Sequence changes in a nanobody against the transglycosylase RlpA

The target was the probable endolytic peptidoglycan transglycosylase RlpA from the Cyanobacteriota/Melainabacteria group, possibly one domain of the full protein.

Target sequence: MHFSGAASWYGGKFNGRKTSDGTVFDEKNLTAAHRSLPFGTRLLVMNRKTGDSCVVKVNDRGPFVDGRVIDLSKAAAKQLNMIGSGVATVDCLVLDGQ

Starting nanobody, numbered sequentially along the chain shown: EVQLVESGGGLVQAGESLRLSCAASGSTFGIDVYGWYRQPPGKQREGVAAINTKDKALYAESVKGRFAISKANAKNTVYLQMNSLRPEDTAVYYCKVEKNGLEYWGQGTQVTVSS

This is the structural model for those sequences.
């Protein structure tokens, strides 16, 4: 499964709080929030402009803003070189059927 | 541990094609993603293409339509077909794999495209 759209990232004040899957959010882990994908889903996320990519695991729900398809942990956003911009257009590809 | 060896780089003229190969060896079971990156002269390394175990691929916008990533599972080898090469494609090209959250990188192969 492939999807694309705007991504943003979050961290800081959310660090140490429980995510929707009941685990503790750690901004240093490669994780993401998605509206409906099963928790534990692994995604390849690529910044369309720069080609940078990383693999993230879905552990949270959201974003609930039209046009935004995924929110990334700070660590994932660093790998995608999108910290400064705050938003990037990404392509996402589901890695496994697990 | 995974070991990666790239080959197929070289000097070509603008508009020509090259095919890069990356052979994976060692503990290759469980590789989730094969990817190609490049580092242009004086610039940071950037992503080019990636492919998953089901042959679904993603491309950077600068190469989409010109480059094609593929793999031969029986050979543990990933390829990058580079068509319509431009001088700005000049870079050291690196193979990367992702396995269980760990990254493994090749040594790189030089591609030089002259005008």
């Amino acid at each position: 499964m492939h999807f694309s759209g705007a991504a943003s990232w979050y961290g800081g004040k959310f660090n140490g709080r429980k995510t929707s899957d009941g685990t503790v959010f750690d901004e240093k882990n490669l994780t993401a929030a998605h509206r409906s994908l099963p928790f534990g889903t692994r995604l390849l996320v690529m910044n369309r402009k720069t080609g940078d990519s990383c693999v993230v695991k879905v552990n949270d729900r959201g974003p609930f803003v039209d046009g935004r398809v995924i929110d990334l942990s700070k660590a994932a956003a660093k790998q995608l070189n999108m910290i400064g911009s705050g938003v990037a257009t990404v392509d996402c590809l589901v890695l496994d059927g697990q | 541990e995974v070991q990666l060896v790239e080959s197929g780089g070289g000097l070509v003229q603008a508009g020509e094609s090259l095919r890069l190969s990356c052979a994976a060896s060692g503990s290759t079971f469980g590789i989730d993603v094969y990817g190609w990156y490049r580092q242009p002269p004086g610039k940071q390394r950037e992503g080019v293409a990636a492919i998953n175990t089901k042959d679904k691929a993603l491309y950077a916008e600068s190469v989409k339509g010109r480059f094609a990533i593929s793999k031969a599972n029986a050979k543990n080898t990933v390829y990058l077909q580079m068509n319509s090469l431009r001088p700005e494609d000049t870079a050291v090209y690196y193979c990367k794999v992702e396995k269980n959250g760990l990254e493994y990188w090749g040594q790189g192969t030089q591609v030089t495209v002259s005008s």

Both the structures and the binding outcomes described here were computed from modelled complexes of the two proteins; none was measured.

1. The first mutant carried D32Q + L58F, and it was predicted to underperform the starting design by a wide margin. D32, in CDR1, had formed a salt bridge with target R42, while L58, in CDR2, had packed against target L44, M46, D91 and L93. The mutant could not be placed on the target reliably, so its new contacts are unknown. Glutamine is uncharged and cannot keep a salt bridge, which may have contributed, but the two changes were made together and their effects cannot be separated. The starting design was kept.

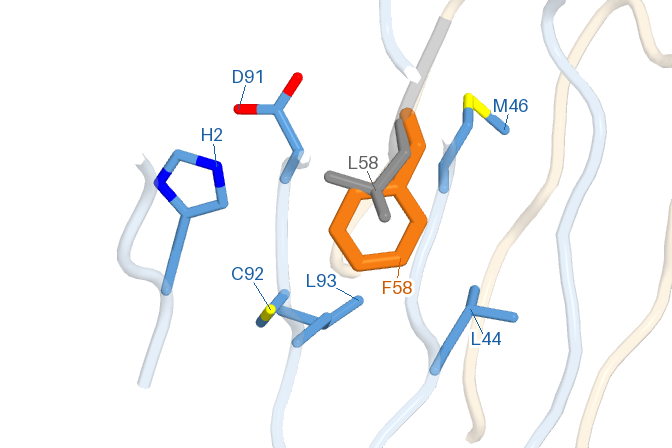
Close-up of L58F laid onto the earlier design's pose, with the old side chain in gray, the new one in orange and target residues including L44, M46, D91 and L93 in blue. In every panel, a dashed line is a polar contact in that particular model; the discussion ignores those that don't recur across predictions.

2. Bearing the V33W change, the binder was predicted to bind the target less strongly. V33, in CDR1, had packed against target L44 and L95. The larger W33 kept both neighbours and added target V55, but the whole binder shifted. E61 exchanged a backbone hydrogen bond with target R48 for a salt bridge to the same residue, G47 gained a backbone hydrogen bond with target G51, and K64 came near R48, where two positive charges repel. The likely reason is bulk: the indole ring gained contact only by displacing the rest of the interface. V33 stayed.

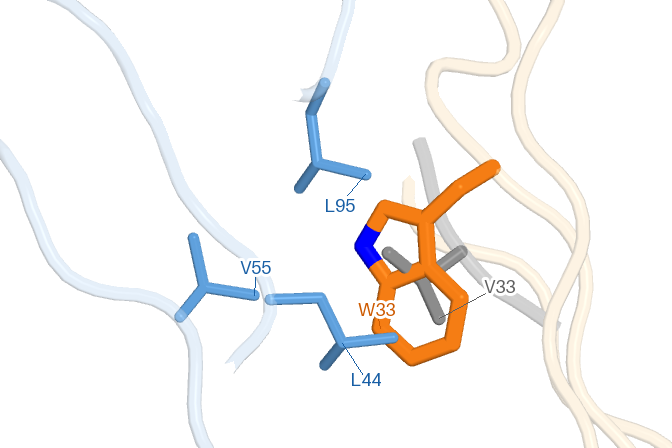
Close-up of V33W with target residues L44, V55 and L95.

3. Adding L58M to the binder was expected to make binding weaker. L58 lay in CDR2 against target L44, M46, D91 and L93, a largely hydrophobic surface. Methionine is also hydrophobic, but no trustworthy placement of this mutant emerged, so it is not known which of those contacts survived. Its longer, more flexible side chain may have filled the site less well than the compact, branched leucine. The best design so far was still the starting one.

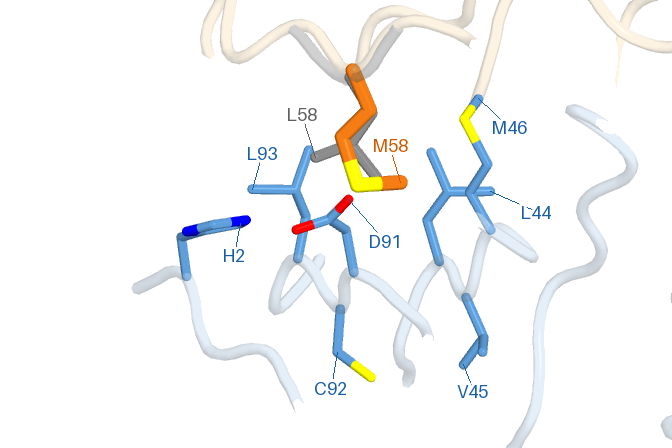
Close-up of L58M with target residues including L44, M46, D91 and L93.

4. The V33L + K56W mutant was assessed next and was predicted to fall far short of the best design so far. V33 had packed against target L44 and L95, and K56, in CDR2, had lain along target L93. Both changes kept or increased hydrophobic character, yet the modelled complex was too uncertain to show where either new side chain went. Added bulk at two points of the interface may have been hard to accommodate, though the pair does not reveal which change mattered more. Neither was carried forward.

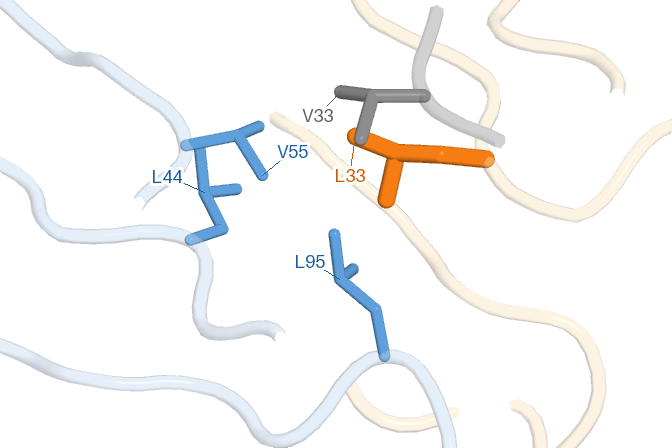
Close-up of V33L with target residues L44, V55 and L95.

5. With A50D in place, the binder was predicted to bind the target much less strongly. A50, at the start of CDR2, had made only slight contact with target L44 and M46. No dependable pose was obtained for the mutant. The probable reason is charge: aspartate would bring a negative, water-seeking group up to two hydrophobic side chains, with nothing seen there to compensate it. A50 was retained.

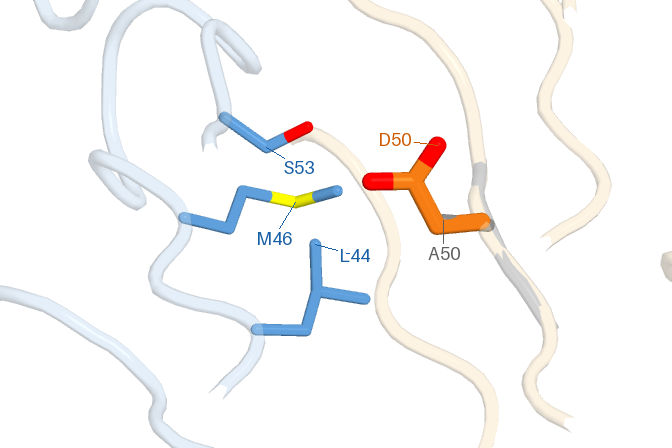
Close-up of A50D laid onto the earlier design's pose, with target residues L44, M46 and S53.

6. Adding N52G to the binder was predicted to make binding tighter. N52, in CDR2, had packed against target L93 and hydrogen-bonded through its side chain to the backbone of target V94. Glycine has no side chain to do either, and G52 made only a slight contact with target L95. The contacts alone therefore do not explain the gain. One possibility is that the polar asparagine was poorly suited to a site bordered by L93 and L95. N52G was carried forward, and the mutants that follow were built on it.

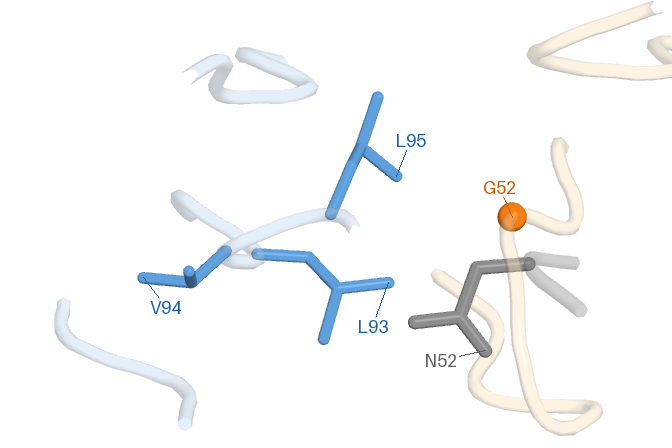
Close-up of N52G with target residues L93, V94 and L95.

7. The K96G mutant was predicted to perform far worse than the best design so far. K96, in CDR3, had only grazed target S53, so the visible contact was too small to account for so large a loss. The mutant's own position on the target could not be established. Glycine removes a long, charged side chain and also makes the backbone more flexible, so a less settled CDR3 is a possible cause, though the contacts do not show it. K96 was kept.

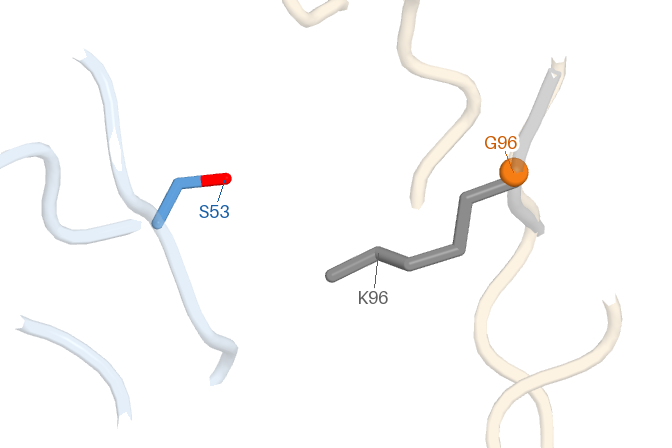
Close-up of K96G laid onto the earlier design's pose, with target residue S53.

8. Bearing the L58R change, the binder was predicted to bind the target far less strongly. L58 still packed against target L44, M46, D91 and L93 in the best design so far. Target D91 might seem to offer arginine a partner of opposite charge, but no reliable pose showed such a pairing. The other three neighbours are hydrophobic, and placing a long, charged side chain among them probably cost more than D91 could repay. The change was dropped.

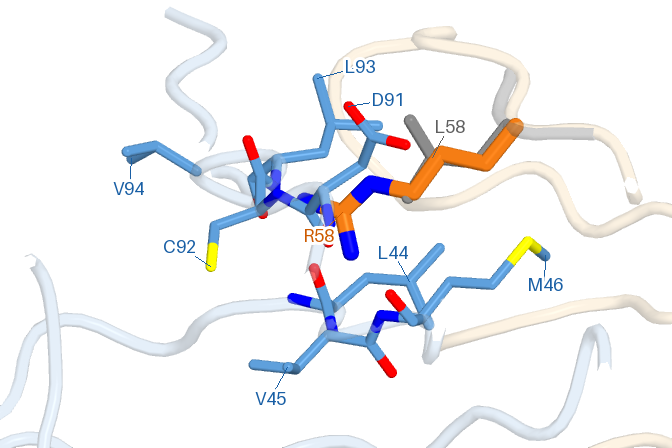
Close-up of L58R laid onto the earlier design's pose, with target residues including L44, M46, D91 and L93.

9. Adding L58S to the binder was expected to make binding much weaker. The change replaced the leucine that touched target L44, M46, D91 and L93 with a small, polar residue. The model did not settle on a believable position for the mutant, so any new contact by S58 remained unseen. Serine offers far less hydrophobic surface than leucine, which is the likely reason for the loss. L58 remained in the best design so far.

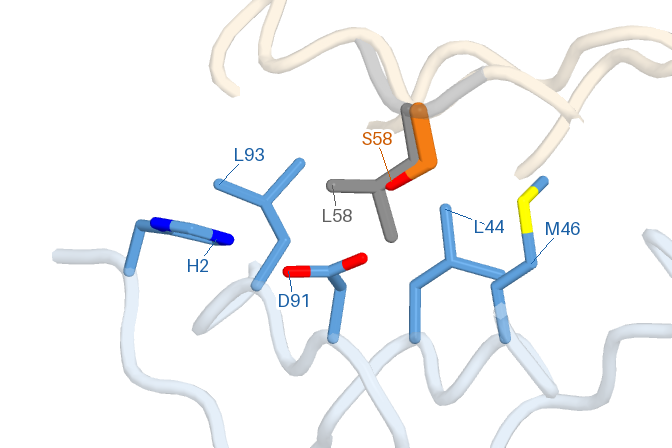
Close-up of L58S laid onto the earlier design's pose, with target residues H2, L44, M46, D91 and L93.

10. The V33M + A50M mutant was assessed and was predicted to underperform the best design so far by a large margin. V33 had packed against target L44 and L95, and the small A50 had lightly touched target L44, M46 and S53. Where the two methionines would sit could not be read from the model. Both are longer than the residues they replaced, so crowding is a reasonable inference, but the changes were tested together and neither can be blamed alone. Both were discarded.

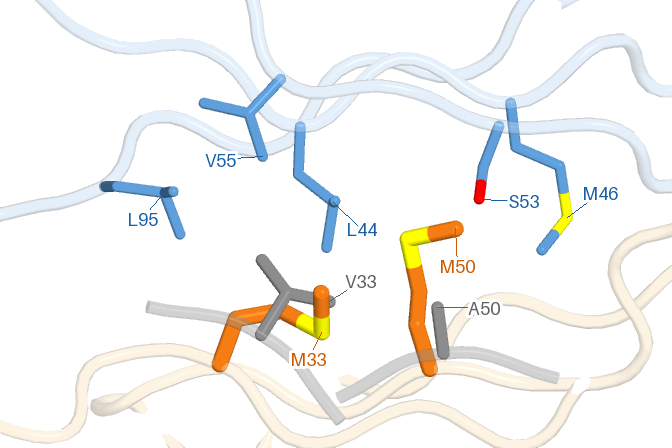
Close-up of V33M and A50M with target residues L44, M46, S53, V55 and L95.

11. With A57L, the binder was predicted to bind the target much less strongly. A57, in CDR2, had made only marginal contact with target L93. Leucine might have been expected to extend that hydrophobic contact, but the mutant had no well-defined placement in which to see it. The added bulk may have disturbed the neighbouring K56 and L58, both of which packed against L93; the contacts cannot confirm this. A57 stayed.

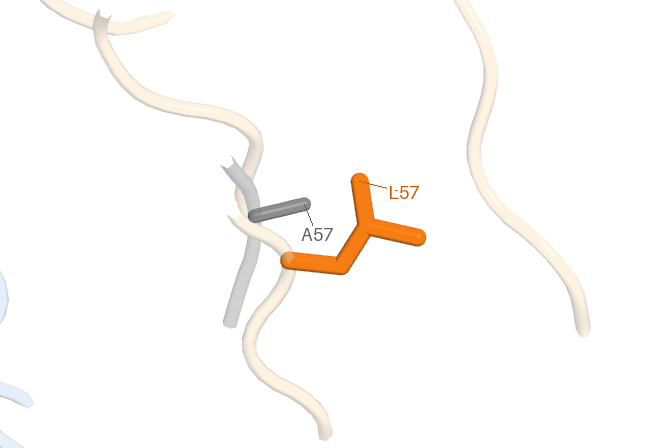
Close-up of A57L, with no target residue close enough to be drawn.

12. Adding L58H + E98M to the binder was expected to make binding far weaker. L58 had its hydrophobic contacts with target L44, M46 and L93, along with D91, while E98, in CDR3, hydrogen-bonded through its side chain to the backbone of target V55. The modelled complex was too unsure to reveal the new contacts. Methionine cannot replace a hydrogen bond of that kind, and histidine is more polar than leucine, so either change could have contributed. The best design so far was unchanged.

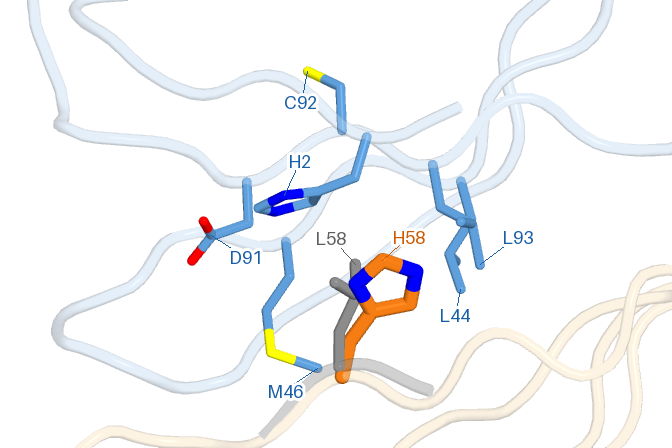
Close-up of L58H laid onto the earlier design's pose, with target residues including L44, M46, D91 and L93.

13. The E98N mutant was predicted to outperform the best design so far. E98 had hydrogen-bonded through its side chain to the backbone of target V55; N98 lost that bond and made only a light contact with V55. As with N52G, the listed contacts would not have foretold a gain. Asparagine is shorter and uncharged, so one possible benefit is that a negative charge no longer had to sit beside hydrophobic V55. E98N was carried forward alongside N52G.

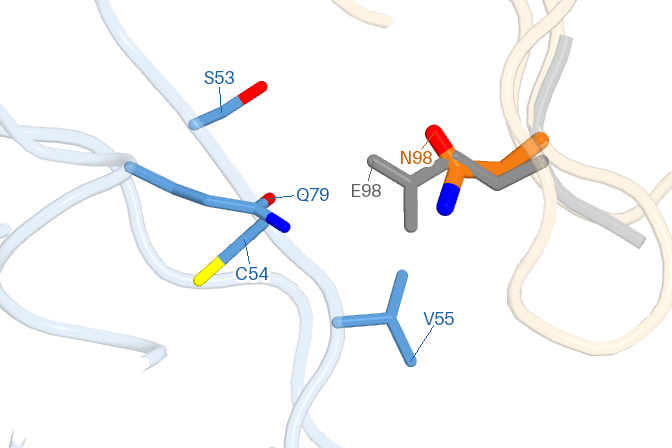
Close-up of E98N with target residues S53, C54, V55 and Q79.

14. Bearing the Y59R change, the binder was predicted to bind the target less strongly. Y59, at the end of CDR2, had touched target M46 only lightly, and R59 did the same, so the contacts do not explain the result. Arginine replaces an aromatic ring with a positive charge, which is probably less at ease near a hydrophobic methionine. Y59 was retained.

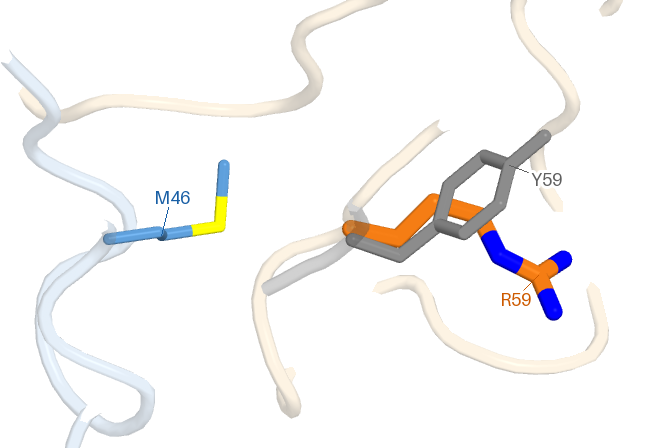
Close-up of Y59R with target residue M46.

15. Adding L58W to the binder was expected to make binding much weaker. Tryptophan is hydrophobic, as the site lined by target L44, M46 and L93 would seem to favor, but it is considerably larger than leucine. No firm pose was found for the mutant. Size is therefore the likelier problem: the space occupied by L58 beside those residues and D91 may not admit a double ring. The leucine was kept.

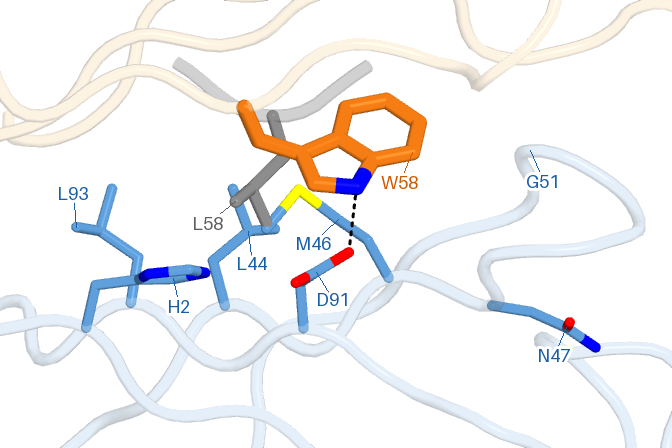
Close-up of L58W with target residues including L44, M46, D91 and L93.

16. The L58A + Y59H mutant was predicted to underperform the best design so far. A58 still packed against target M46 and D91 but lost L44 and L93, while H59 kept the slight contact with M46 that Y59 had made. Elsewhere, Y37 lost its hydrogen bond to the backbone of target S53, and K64 came near target R48, a pairing of like charges. The shorter alanine probably left part of the hydrophobic site unfilled, although Y59H may also have contributed. Neither change was adopted.

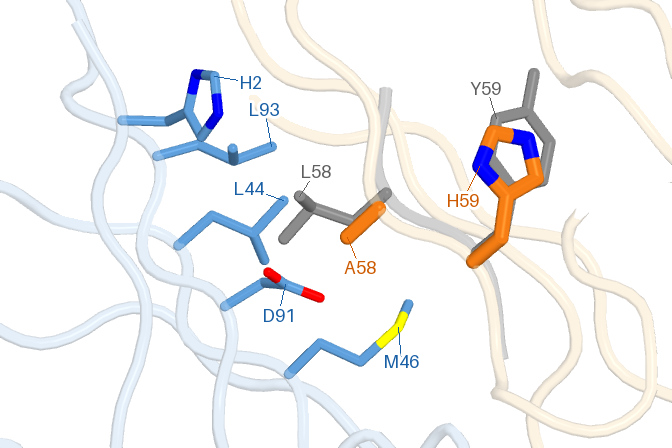
Close-up of L58A and Y59H with target residues H2, L44, M46, D91 and L93.

17. With V33T + L58R, the binder was predicted to bind the target far less strongly. V33 had packed against target L44 and L95, and L58 against L44, M46, D91 and L93. The mutant yielded no pose secure enough for its contacts to be described. Both changes put polar groups where hydrophobic side chains had been, a likely reason for the loss, but the share due to each cannot be told from the pair. Both positions reverted.

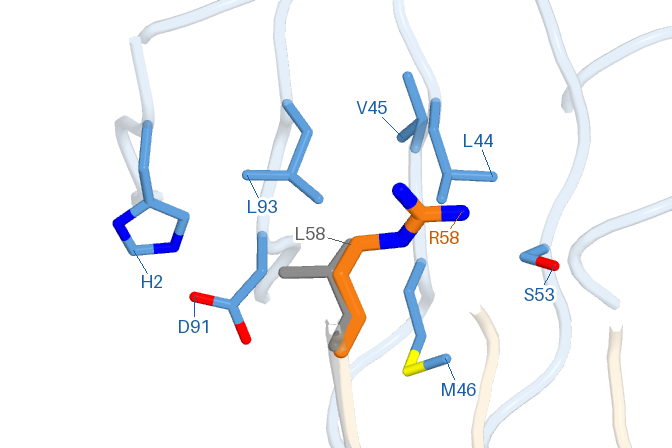
Close-up of L58R laid onto the earlier design's pose, with target residues including L44, M46, D91 and L93.

18. Adding L58S to the binder, now in the presence of E98N, was expected to make binding much weaker. This time the contacts could be read. S58 packed against target M46 and D91 and formed a hydrogen bond with D91, but it no longer reached L44 or L93. The new hydrogen bond evidently did not make up for the lost hydrophobic contact, at least in the prediction. L58 was kept.

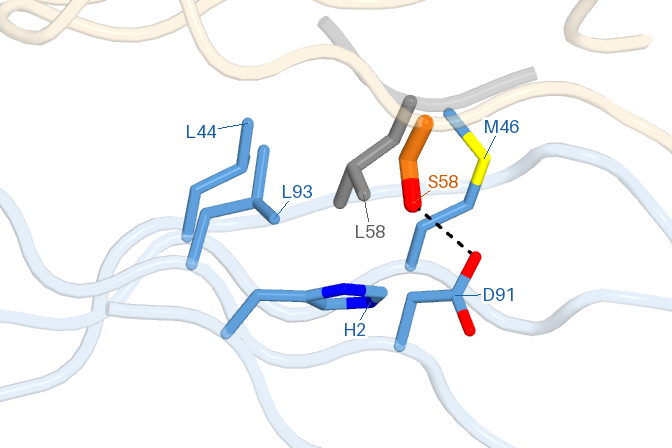
Close-up of L58S with target residues H2, L44, M46, D91 and L93.

19. The G52I + K56R mutant was assessed and was predicted to outperform the best design so far. G52 had made only a slight contact with target L95, whereas I52 packed against target L44, L93 and L95. R56 kept the packing against L93 that K56 had provided, along with its positive charge. The new hydrophobic contact at position 52 is the most visible difference and a plausible source of the gain, but the changes came together, so K56R may have helped. Both were carried forward.

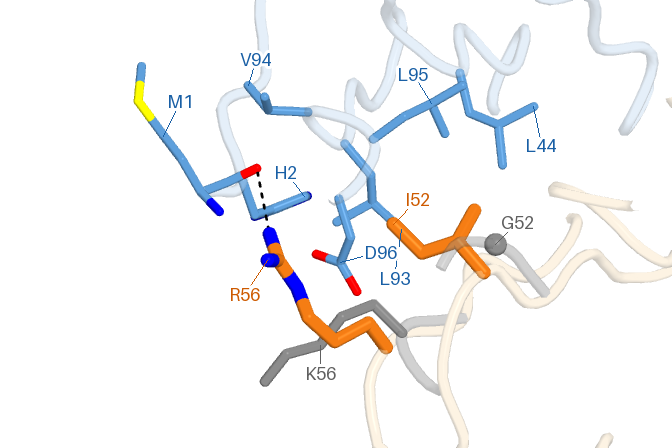
Close-up of G52I and K56R with target residues including L44, L93, V94 and L95.

This last mutant was the best design overall, and it was predicted to bind far more strongly than the starting nanobody. It differed from the start at three positions: N52I, K56R and E98N.

Final nanobody sequence: EVQLVESGGGLVQAGESLRLSCAASGSTFGIDVYGWYRQPPGKQREGVAAIITKDRALYAESVKGRFAISKANAKNTVYLQMNSLRPEDTAVYYCKVNKNGLEYWGQGTQVTVSS

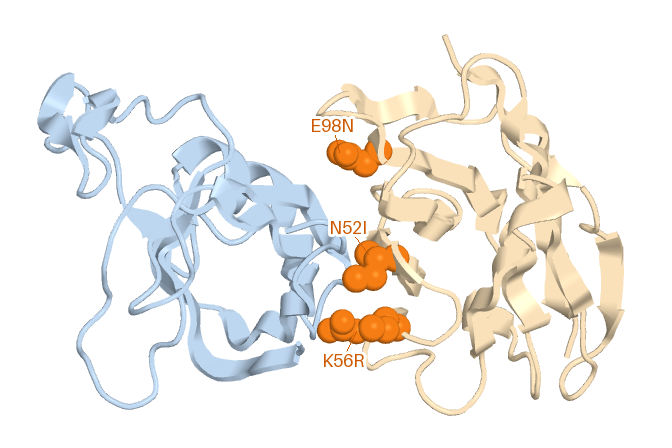
The whole final complex, with the target in pale blue, the binder in pale orange and the side chains that differ from the start as orange spheres.

Taken together, the predictions favor a binder that covers the target's hydrophobic surface of L44, M46, L93 and L95 with side chains of fitting size. Position 58 carried much of this contact and favored leucine: no replacement tried there, whether larger, smaller, polar or charged, improved the design, although F, H and A were tested only alongside other changes. Position 33 favored valine; tryptophan alone was worse, while L, M and T failed only in pairs. Position 52 favored a side chain without a polar group: glycine improved on asparagine, and isoleucine, introduced with K56R, went further. At position 56, a long, positively charged side chain lying along L93 served well.

Small residues are the safer choice at positions 50 and 57, where aspartate and leucine respectively were strongly disfavored. Y59 and K96 are best left alone, even though their visible contacts were slight. Position 98 favored an uncharged, polar asparagine beside V55. D32 is worth keeping for its salt bridge with R42, although its loss was never tested alone. Around this core, the final model also retained hydrogen bonds from Y37 to S53 and from the backbone of E61 to that of R48. What to avoid, above all, is placing charge or excess bulk against the hydrophobic surface, or trading contact with it for a single hydrogen bond.